Student: What surface does this 67-residue minibinder cover on its target, an HTH tetR-type domain-containing protein from Actinomycetes?

The target is: MAGRRTDTRDKIRSVALDLFSTHGYDQTSIRQIAEQLGITKAAIYYHFSAKEDIVVSLSDDLRTGVDDILSWAAGQPPGKRTGREILRRYGAVLHGTGRAMTRFMNENYAAFNRLGIGTDLRYQFRAVADAMTAPDHDPLAVFHARQALLTMSWSVAMMGDLPLTDEQCNETALTIALGIYNRS

The starting binder is: SPRAAVSLVRALMSPLALPFWVFFFFHDDDIDEDDVDEAYDSFDRIHKFLKRALRRAQRADRRERAQ

Folding the sequences together gives this model.
């Protein structure tokens, strides 16, 4: 696997996400992505069989990040200390390996829903809330945990309205989410 | 002013993703997916309109700053 090949794949994903954000998923074609990058459609098809596969690739990164949180949590004692660390790790995923997909979900939610990849992700995200409220899964605690996760996920959509860096946005969203979670 | 218009349009766009996340985390599995799709399509139409308005406001702001 050549590093040049990996670089092109990442560039395709980055350009595609930017076009999905500005023009909308449905209004973005493989040709437009190729033109923006200065490469052929064939070069894109070498990496992704269809436009949908670009989004699936983004979702795989987010899913892997969340799986890593769940795997780590499974080895931890249950309680609020573990739950707060889950939230910190969740923020790191949303602003790291899962950032592209989180942006897509915030900016193209109708297209995301129609792509049919949301059911597995939803169960996985609910599993994070369950890990935060183990072992009892008290319904009120689950409600607060889901609200905390929701707050962090939605806050990515708000970065453009405020003069904040990604780090400042994550820290602010995390502070609010911890406040919600600690009250449970 | 064009700068104020940019800020206003961005403020109107931010809340449109919130109903999605509410449904994502709290959606009851027995709600008809077709009804969810129709609701999201309605929000999406508003979102696309605001994106177009945002681009127009941003172009106007850049013109004013260039003068």
């Amino acid at each position: 696997m050549a590093g040049r090949r990996t670089d092109t794949r990442d560039k395709i994903r980055s350009v595609a996400l930017d076009l999905f954000s500005t023009h909308g998923y449905d209004q973005t074609s493989i040709r437009q992505i190729a033109e923006q990058l200065g490469i052929t459609k064939a070069a894109i098809y070498y990496h992704f069989s269809a436009k949908e596969d670009i989004v699936v690739s983004l979702s795989d990164d987010l899913r892997t990040g969340v799986d890593d949180i769940l795997s780590w949590a499974a080895g931890q004692p249950p309680g609020k200390r573990t739950g707060r660390e889950i939230l910190r790790r969740y923020g790191a995923v949303l602003h790291g390996t899962g950032r592209a997909m989180t942006r897509f979900m915030n900016e193209n939610y109708a297209a995301f829903n129609r792509l049919g990849i949301g059911t597995d992700l939803r169960y996985q995200f609910r599993a994070v809330a369950d890990a935060m409220t183990a072992p009892d899964h008290d319904p009120l605690a689950v409600f607060h945990a889901r609200q905390a996760l929701l707050t962090m996920s939605w806050s990515v959509a708000m970065m453009g309205d405020l003069p904040l860096t990604d780090e400042q946005c994550n820290e602010t969203a995390l502070t609010i989410a911890l406040g919600i979670y600690n009250r449970s | 002013s064009p700068r104020a218009a940019v800020s206003l349009v961005r403020a109107l766009m931010s809340p449109l993703a919130l109903p999605f996340w509410v449904f994502f985390f709290f959606h009851d599995d027995d709600i008809d997916e077709d009804d969810v799709d129709e609701a999201y399509d309605s929000f999406d139409r508003i979102h696309k309109f605001l994106k177009r308005a945002l681009r127009r406001a941003q172009r106007a702001d850049r013109r004013e700053r260039a003068q």

Tutor: It covers a mostly helical surface, where target M105, Y109, F112, F125, L150 and W154 form a hydrophobic patch bordered by charged E107, R122 and R126. The binder's first helix lies on the patch, while its loop and second helix meet the edges. All structures and outcomes here are predictions, with no binding measurements behind them.

Student: With the starting design as the current lead, what does A11S+W21E do?

Tutor: It is far inferior by the score. Binder W21 rests against target M105, L150, S153 and W154 and hydrogen-bonds to N106, while binder A11 only grazes the target. Burying a charge in place of that ring is probably costly, but the variant has no reliable pose, and the two replacements cannot be separated.

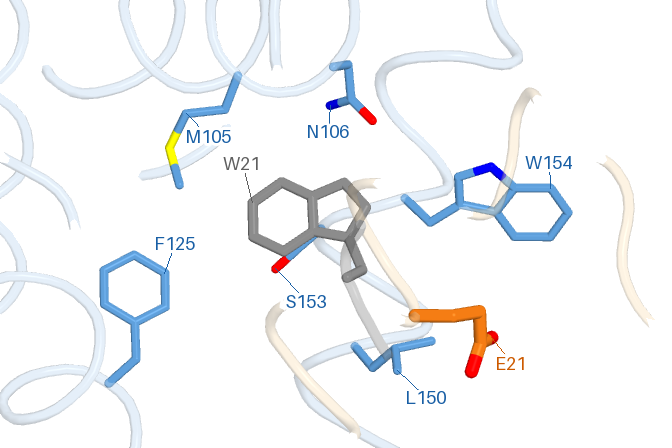
W21E overlaid on the earlier pose near target M105, N106 and W154, with the old side chain gray, the new one orange and target residues blue. Dashes in these pictures mark polar contacts in a single prediction; the discussion ignores those that don't recur across predictions.

Student: What about F26L+E33Y?

Tutor: By the score it is inferior, and its placement is uncertain. Binder F26 ends the first helix against target F143, R146 and L150, which leucine may cover less fully. Binder E33, on the second helix, has no lasting contact to lose.

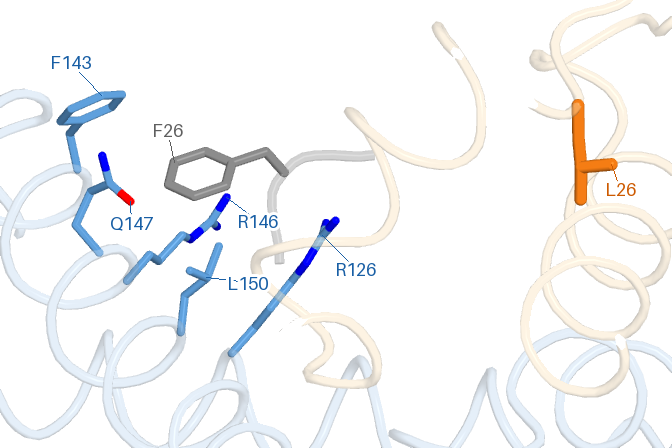
F26L overlaid on the earlier pose near target F143, R146 and L150.

Student: And F20L+V36I+R55S?

Tutor: This variant is also inferior, with no dependable pose. In the current lead, binder F20 sits against target M105, Y109 and F112, binder V36 brushes target N113, and binder R55 hydrogen-bonds to the backbone of target T22. Losing either the ring or that bond could matter.

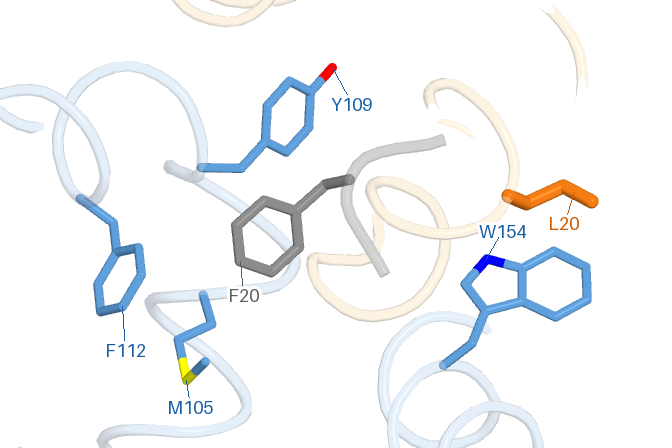
F20L overlaid on the earlier pose near target M105, Y109 and F112.

Student: How does A11G+F24Y fare?

Tutor: It is inferior by the score. Binder F24 nestles among target M105, F112, L121, R122 and F125, where an added hydroxyl may lack a partner. Glycine could also loosen the first helix. The pose is too uncertain to tell.

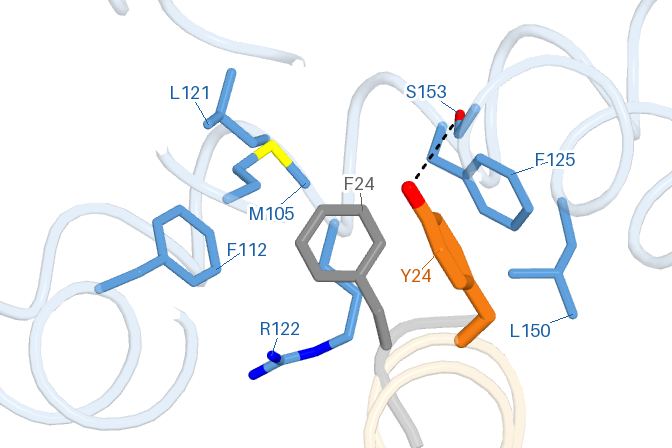
F24Y beside target M105, F112, L121 and F125.

Student: What does V9L do alone?

Tutor: It comes out inferior and cannot be placed reliably. Binder V9, on the first helix, has no persistent target contact, so the contacts offer no explanation.

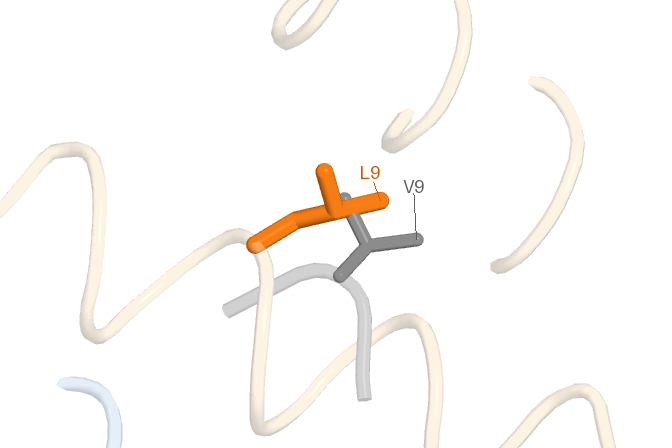
V9L overlaid on the earlier pose, with no target residue close enough to draw.

Student: What happens with P19A+H27R+D37S?

Tutor: It is superior by the score and becomes the current lead. Binder position 19 makes no steady contact either way, though removing proline may regularize the first helix. In the binder's loop, R27 keeps the backbone hydrogen bond to target R126, despite approaching the like charge of target R122. Binder S37 preserves the bond to target N113. Elsewhere, binder D29 gains a salt bridge to target R126, while some first-helix contacts disappear. No single replacement can take the credit.

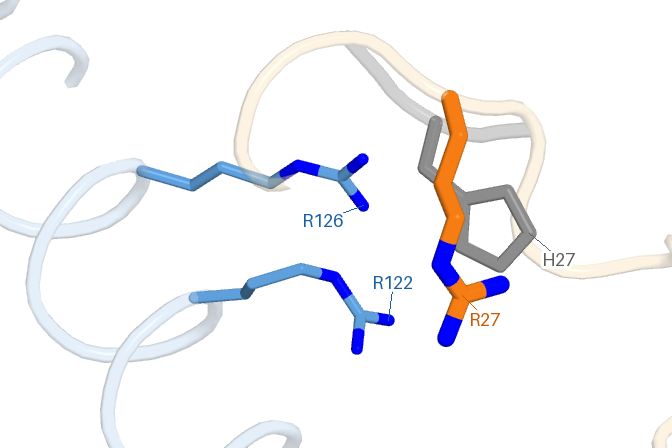
H27R beside target R122 and R126.

Student: From there, what about F20L+F24L+R27M?

Tutor: The result is inferior. Both binder leucines lose target F112, and binder L24 also loses target L121 and R122, although binder M27 now leans on that arginine. Leucines seem too small to span this part of the patch.

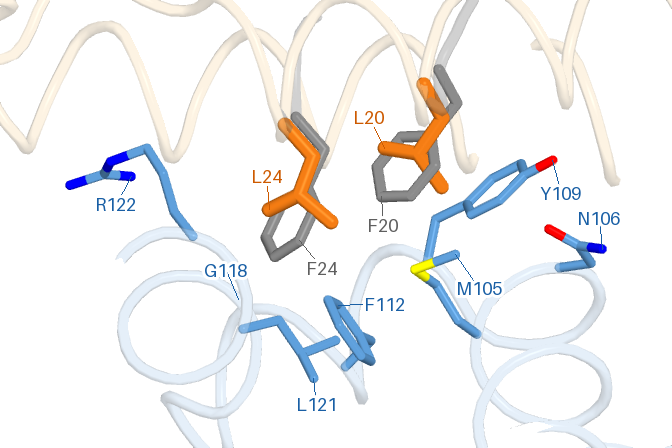
F20L+F24L beside target M105, Y109, F112 and L121.

Student: And Y40K+D44G?

Tutor: That pair is far inferior by the score, with no trustworthy pose. On the second helix, binder Y40 lies against target F112 and N113, and binder D44 hydrogen-bonds to the backbone of target Y109 and A110. The replacements remove both ring and carboxylate, plausibly unseating this helix.

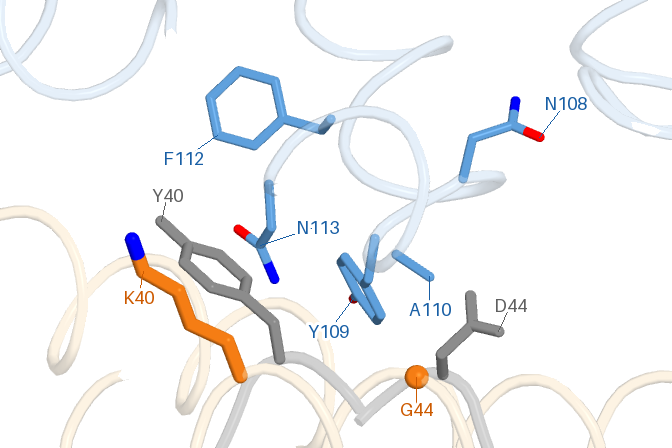
Y40K+D44G beside target Y109, A110, F112 and N113.

Student: How about S7R+A17R?

Tutor: Superior by the score, it takes over as the current lead. Binder A17 hardly reaches the target, whereas R17 lies along target N106 and forms a salt bridge with E107. Binder position 7 has no stable contact before or after, so the new charge pair is the likelier cause, though it is not tested alone.

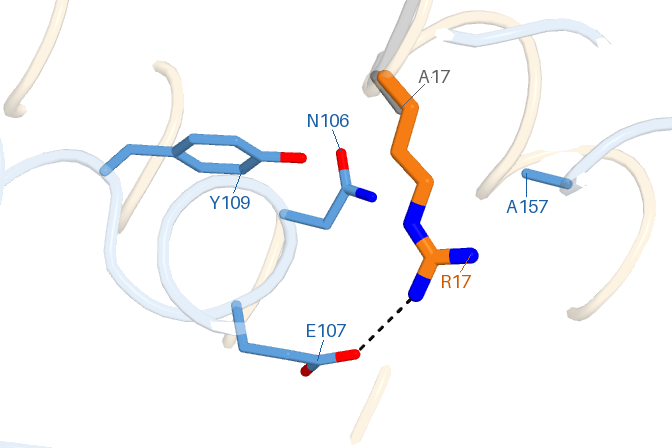
A17R beside target N106, E107 and Y109.

Student: What does F25P+D44S give?

Tutor: A far inferior variant whose pose is unresolved. Binder F25 covers target F125, L150 and S153, and proline there probably distorts the helix. Serine may also be too short to keep binder D44's bonds to the target backbone.

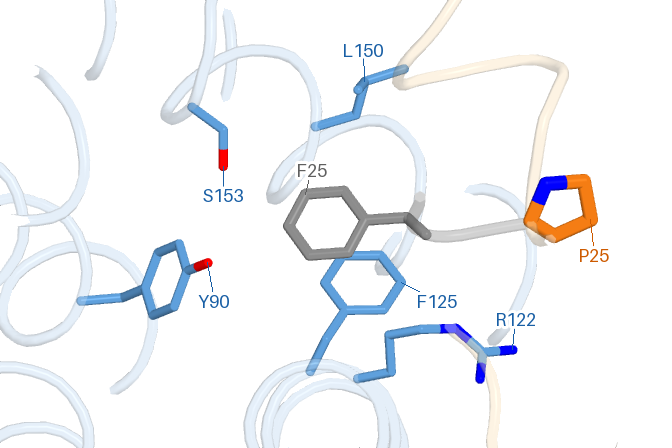
F25P overlaid on the earlier pose near target F125, L150 and S153.

Student: And F25L+S37T?

Tutor: This one is superior by the score and is carried forward. Binder L25 gives up target S153 but keeps F125 and L150 and adds a backbone hydrogen bond to target R126, suggesting that a ring is unnecessary here. Binder T37 retains the bond to target N113. Either replacement could be responsible.

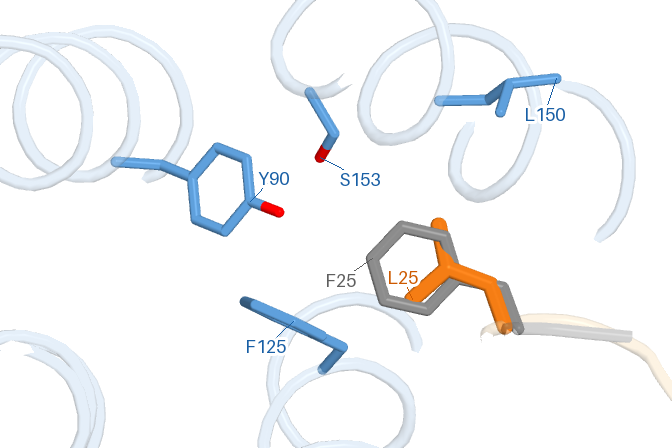
F25L beside target F125, L150 and S153.

Student: What about R17H+R27Y?

Tutor: It is about level, so the current lead stays. Binder H17 trades the salt bridge with target E107 for a hydrogen bond to target Y109 and contact with A157. Binder Y27 still touches target R122, without the charge repulsion, but loses the bond to target R126. These changes may cancel.

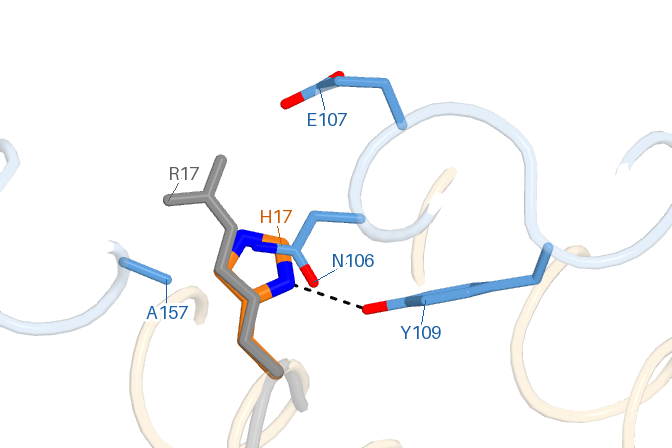
R17H beside target N106, E107, Y109 and A157.

Student: How does P15L do?

Tutor: By the score it is superior, making it the current lead. Neither side chain at binder position 15 holds a target contact, while binder W21 shifts from target W154 to F125. The effect looks indirect, perhaps because leucine suits the first helix better than proline.

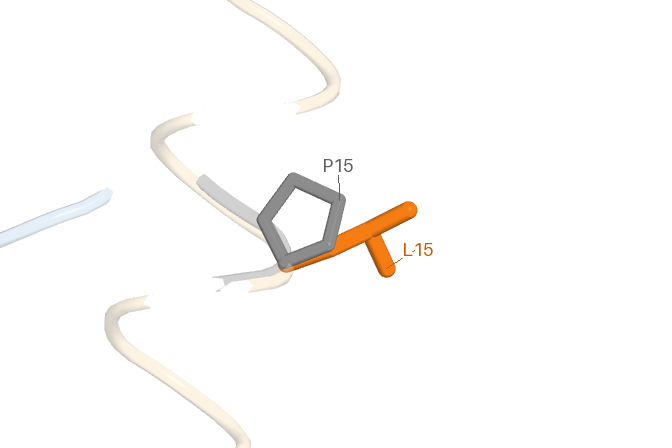
P15L, with no target residue close enough to draw.

Student: And R10E+F20L+D44F?

Tutor: It is far inferior, and no pose is convincing. Binder R10 has no steady contact in the current lead, so suspicion falls on losing binder F20's ring and D44's hydrogen bonds, which a phenylalanine side chain cannot make.

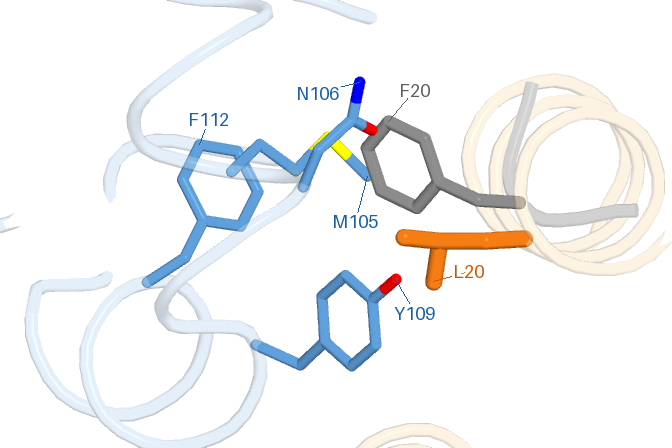
F20L beside target M105, Y109 and F112.

Student: What comes of W21Q+D44L?

Tutor: This too is far inferior by the score. Binder Q21 only skims the target, losing tryptophan's packing and its bond to target N106. Binder L44 touches target Y109 but no longer bonds to its backbone or that of A110. Both helices appear to lose an anchor.

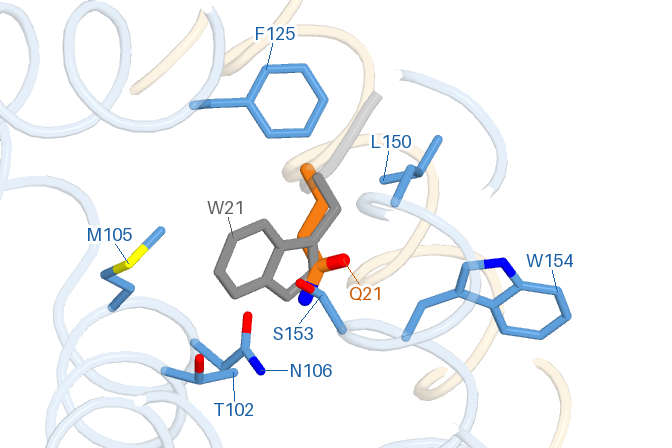
W21Q beside target M105, N106, F125 and S153.

Student: What about the reversal R27H?

Tutor: The score is essentially unchanged, and the binder keeps R27. Histidine still rests on target R122 and eases the like-charge pairing, but loses backbone bonds to target R122 and R126. This suggests that H27R contributes little to the earlier gain.

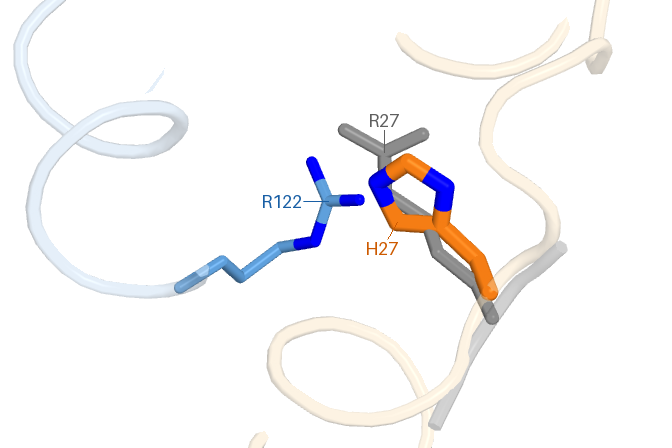
R27H beside target R122.

Student: And F20M+D29Q?

Tutor: That variant is inferior. Binder M20 keeps target M105 and Y109 but loses F112, as leucine does. Neutral binder Q29 gives up the salt bridges to target R122 and R126. Either loss could account for the drop.

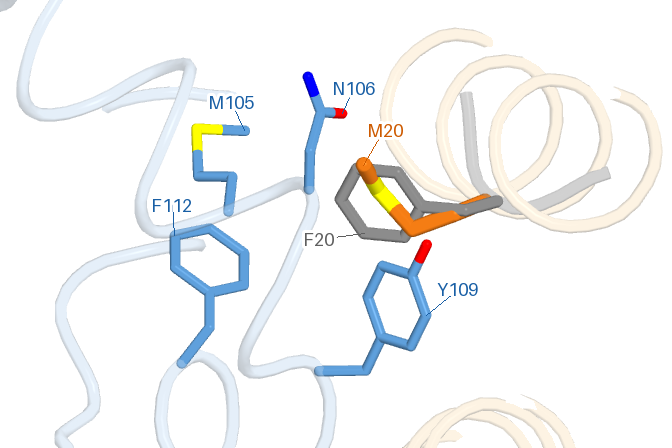
F20M beside target M105, Y109 and F112.

Student: How does F24R+L25D compare?

Tutor: It is inferior by the score. Binder R24 keeps only target F112 and L121 from phenylalanine's broad footprint, and binder D25 keeps target F125 but loses L150. Charged groups probably suit this hydrophobic stretch poorly.

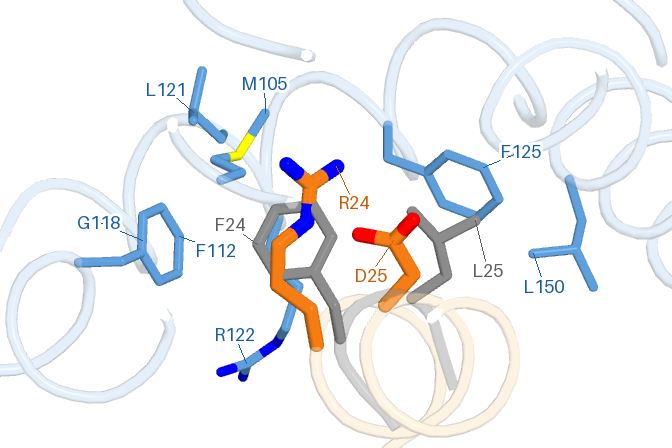
F24R+L25D beside target F112, L121, F125 and L150.

Student: Which design is best overall?

Tutor: The one carrying S7R+P15L+A17R+P19A+F25L+H27R+D37T. It is far superior to the start by the score, and its interface is predicted with confidence.

Its sequence is: SPRAAVRLVRALMSLLRLAFWVFFLFRDDDIDEDDVTEAYDSFDRIHKFLKRALRRAQRADRRERAQ

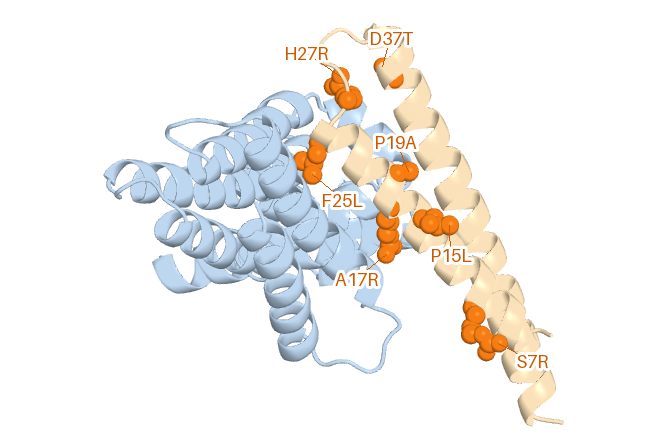
The final complex, with the target pale blue, the binder pale orange and side chains that differ from the start as orange spheres.

Student: So what does this target want from a binder?

Tutor: The predictions favor an aromatic core on the first helix: binder F20 and F24 reaching target M105 and F112, and binder W21 packing alongside while hydrogen-bonding to target N106. Binder L25 and F26 extend the hydrophobic cover over target L150, and designs without proline at binder positions 15 and 19 are preferred.

At the edges they favor complementary polar groups: binder R17 by target E107, binder D29 by target R122 and R126, and a hydrogen-bonding residue at binder position 37 by target N113. Binder D44 holds the backbone of target Y109 and A110, with binder Y40 packed nearby. Binder position 27 appears tolerant.

They disfavor shrinking the core rings, putting charged or polar groups on the hydrophobic patch, adding proline or glycine to the helices, and replacing binder D44. Most of that evidence comes from combined replacements, so the overall pattern is firmer than the case for any one position.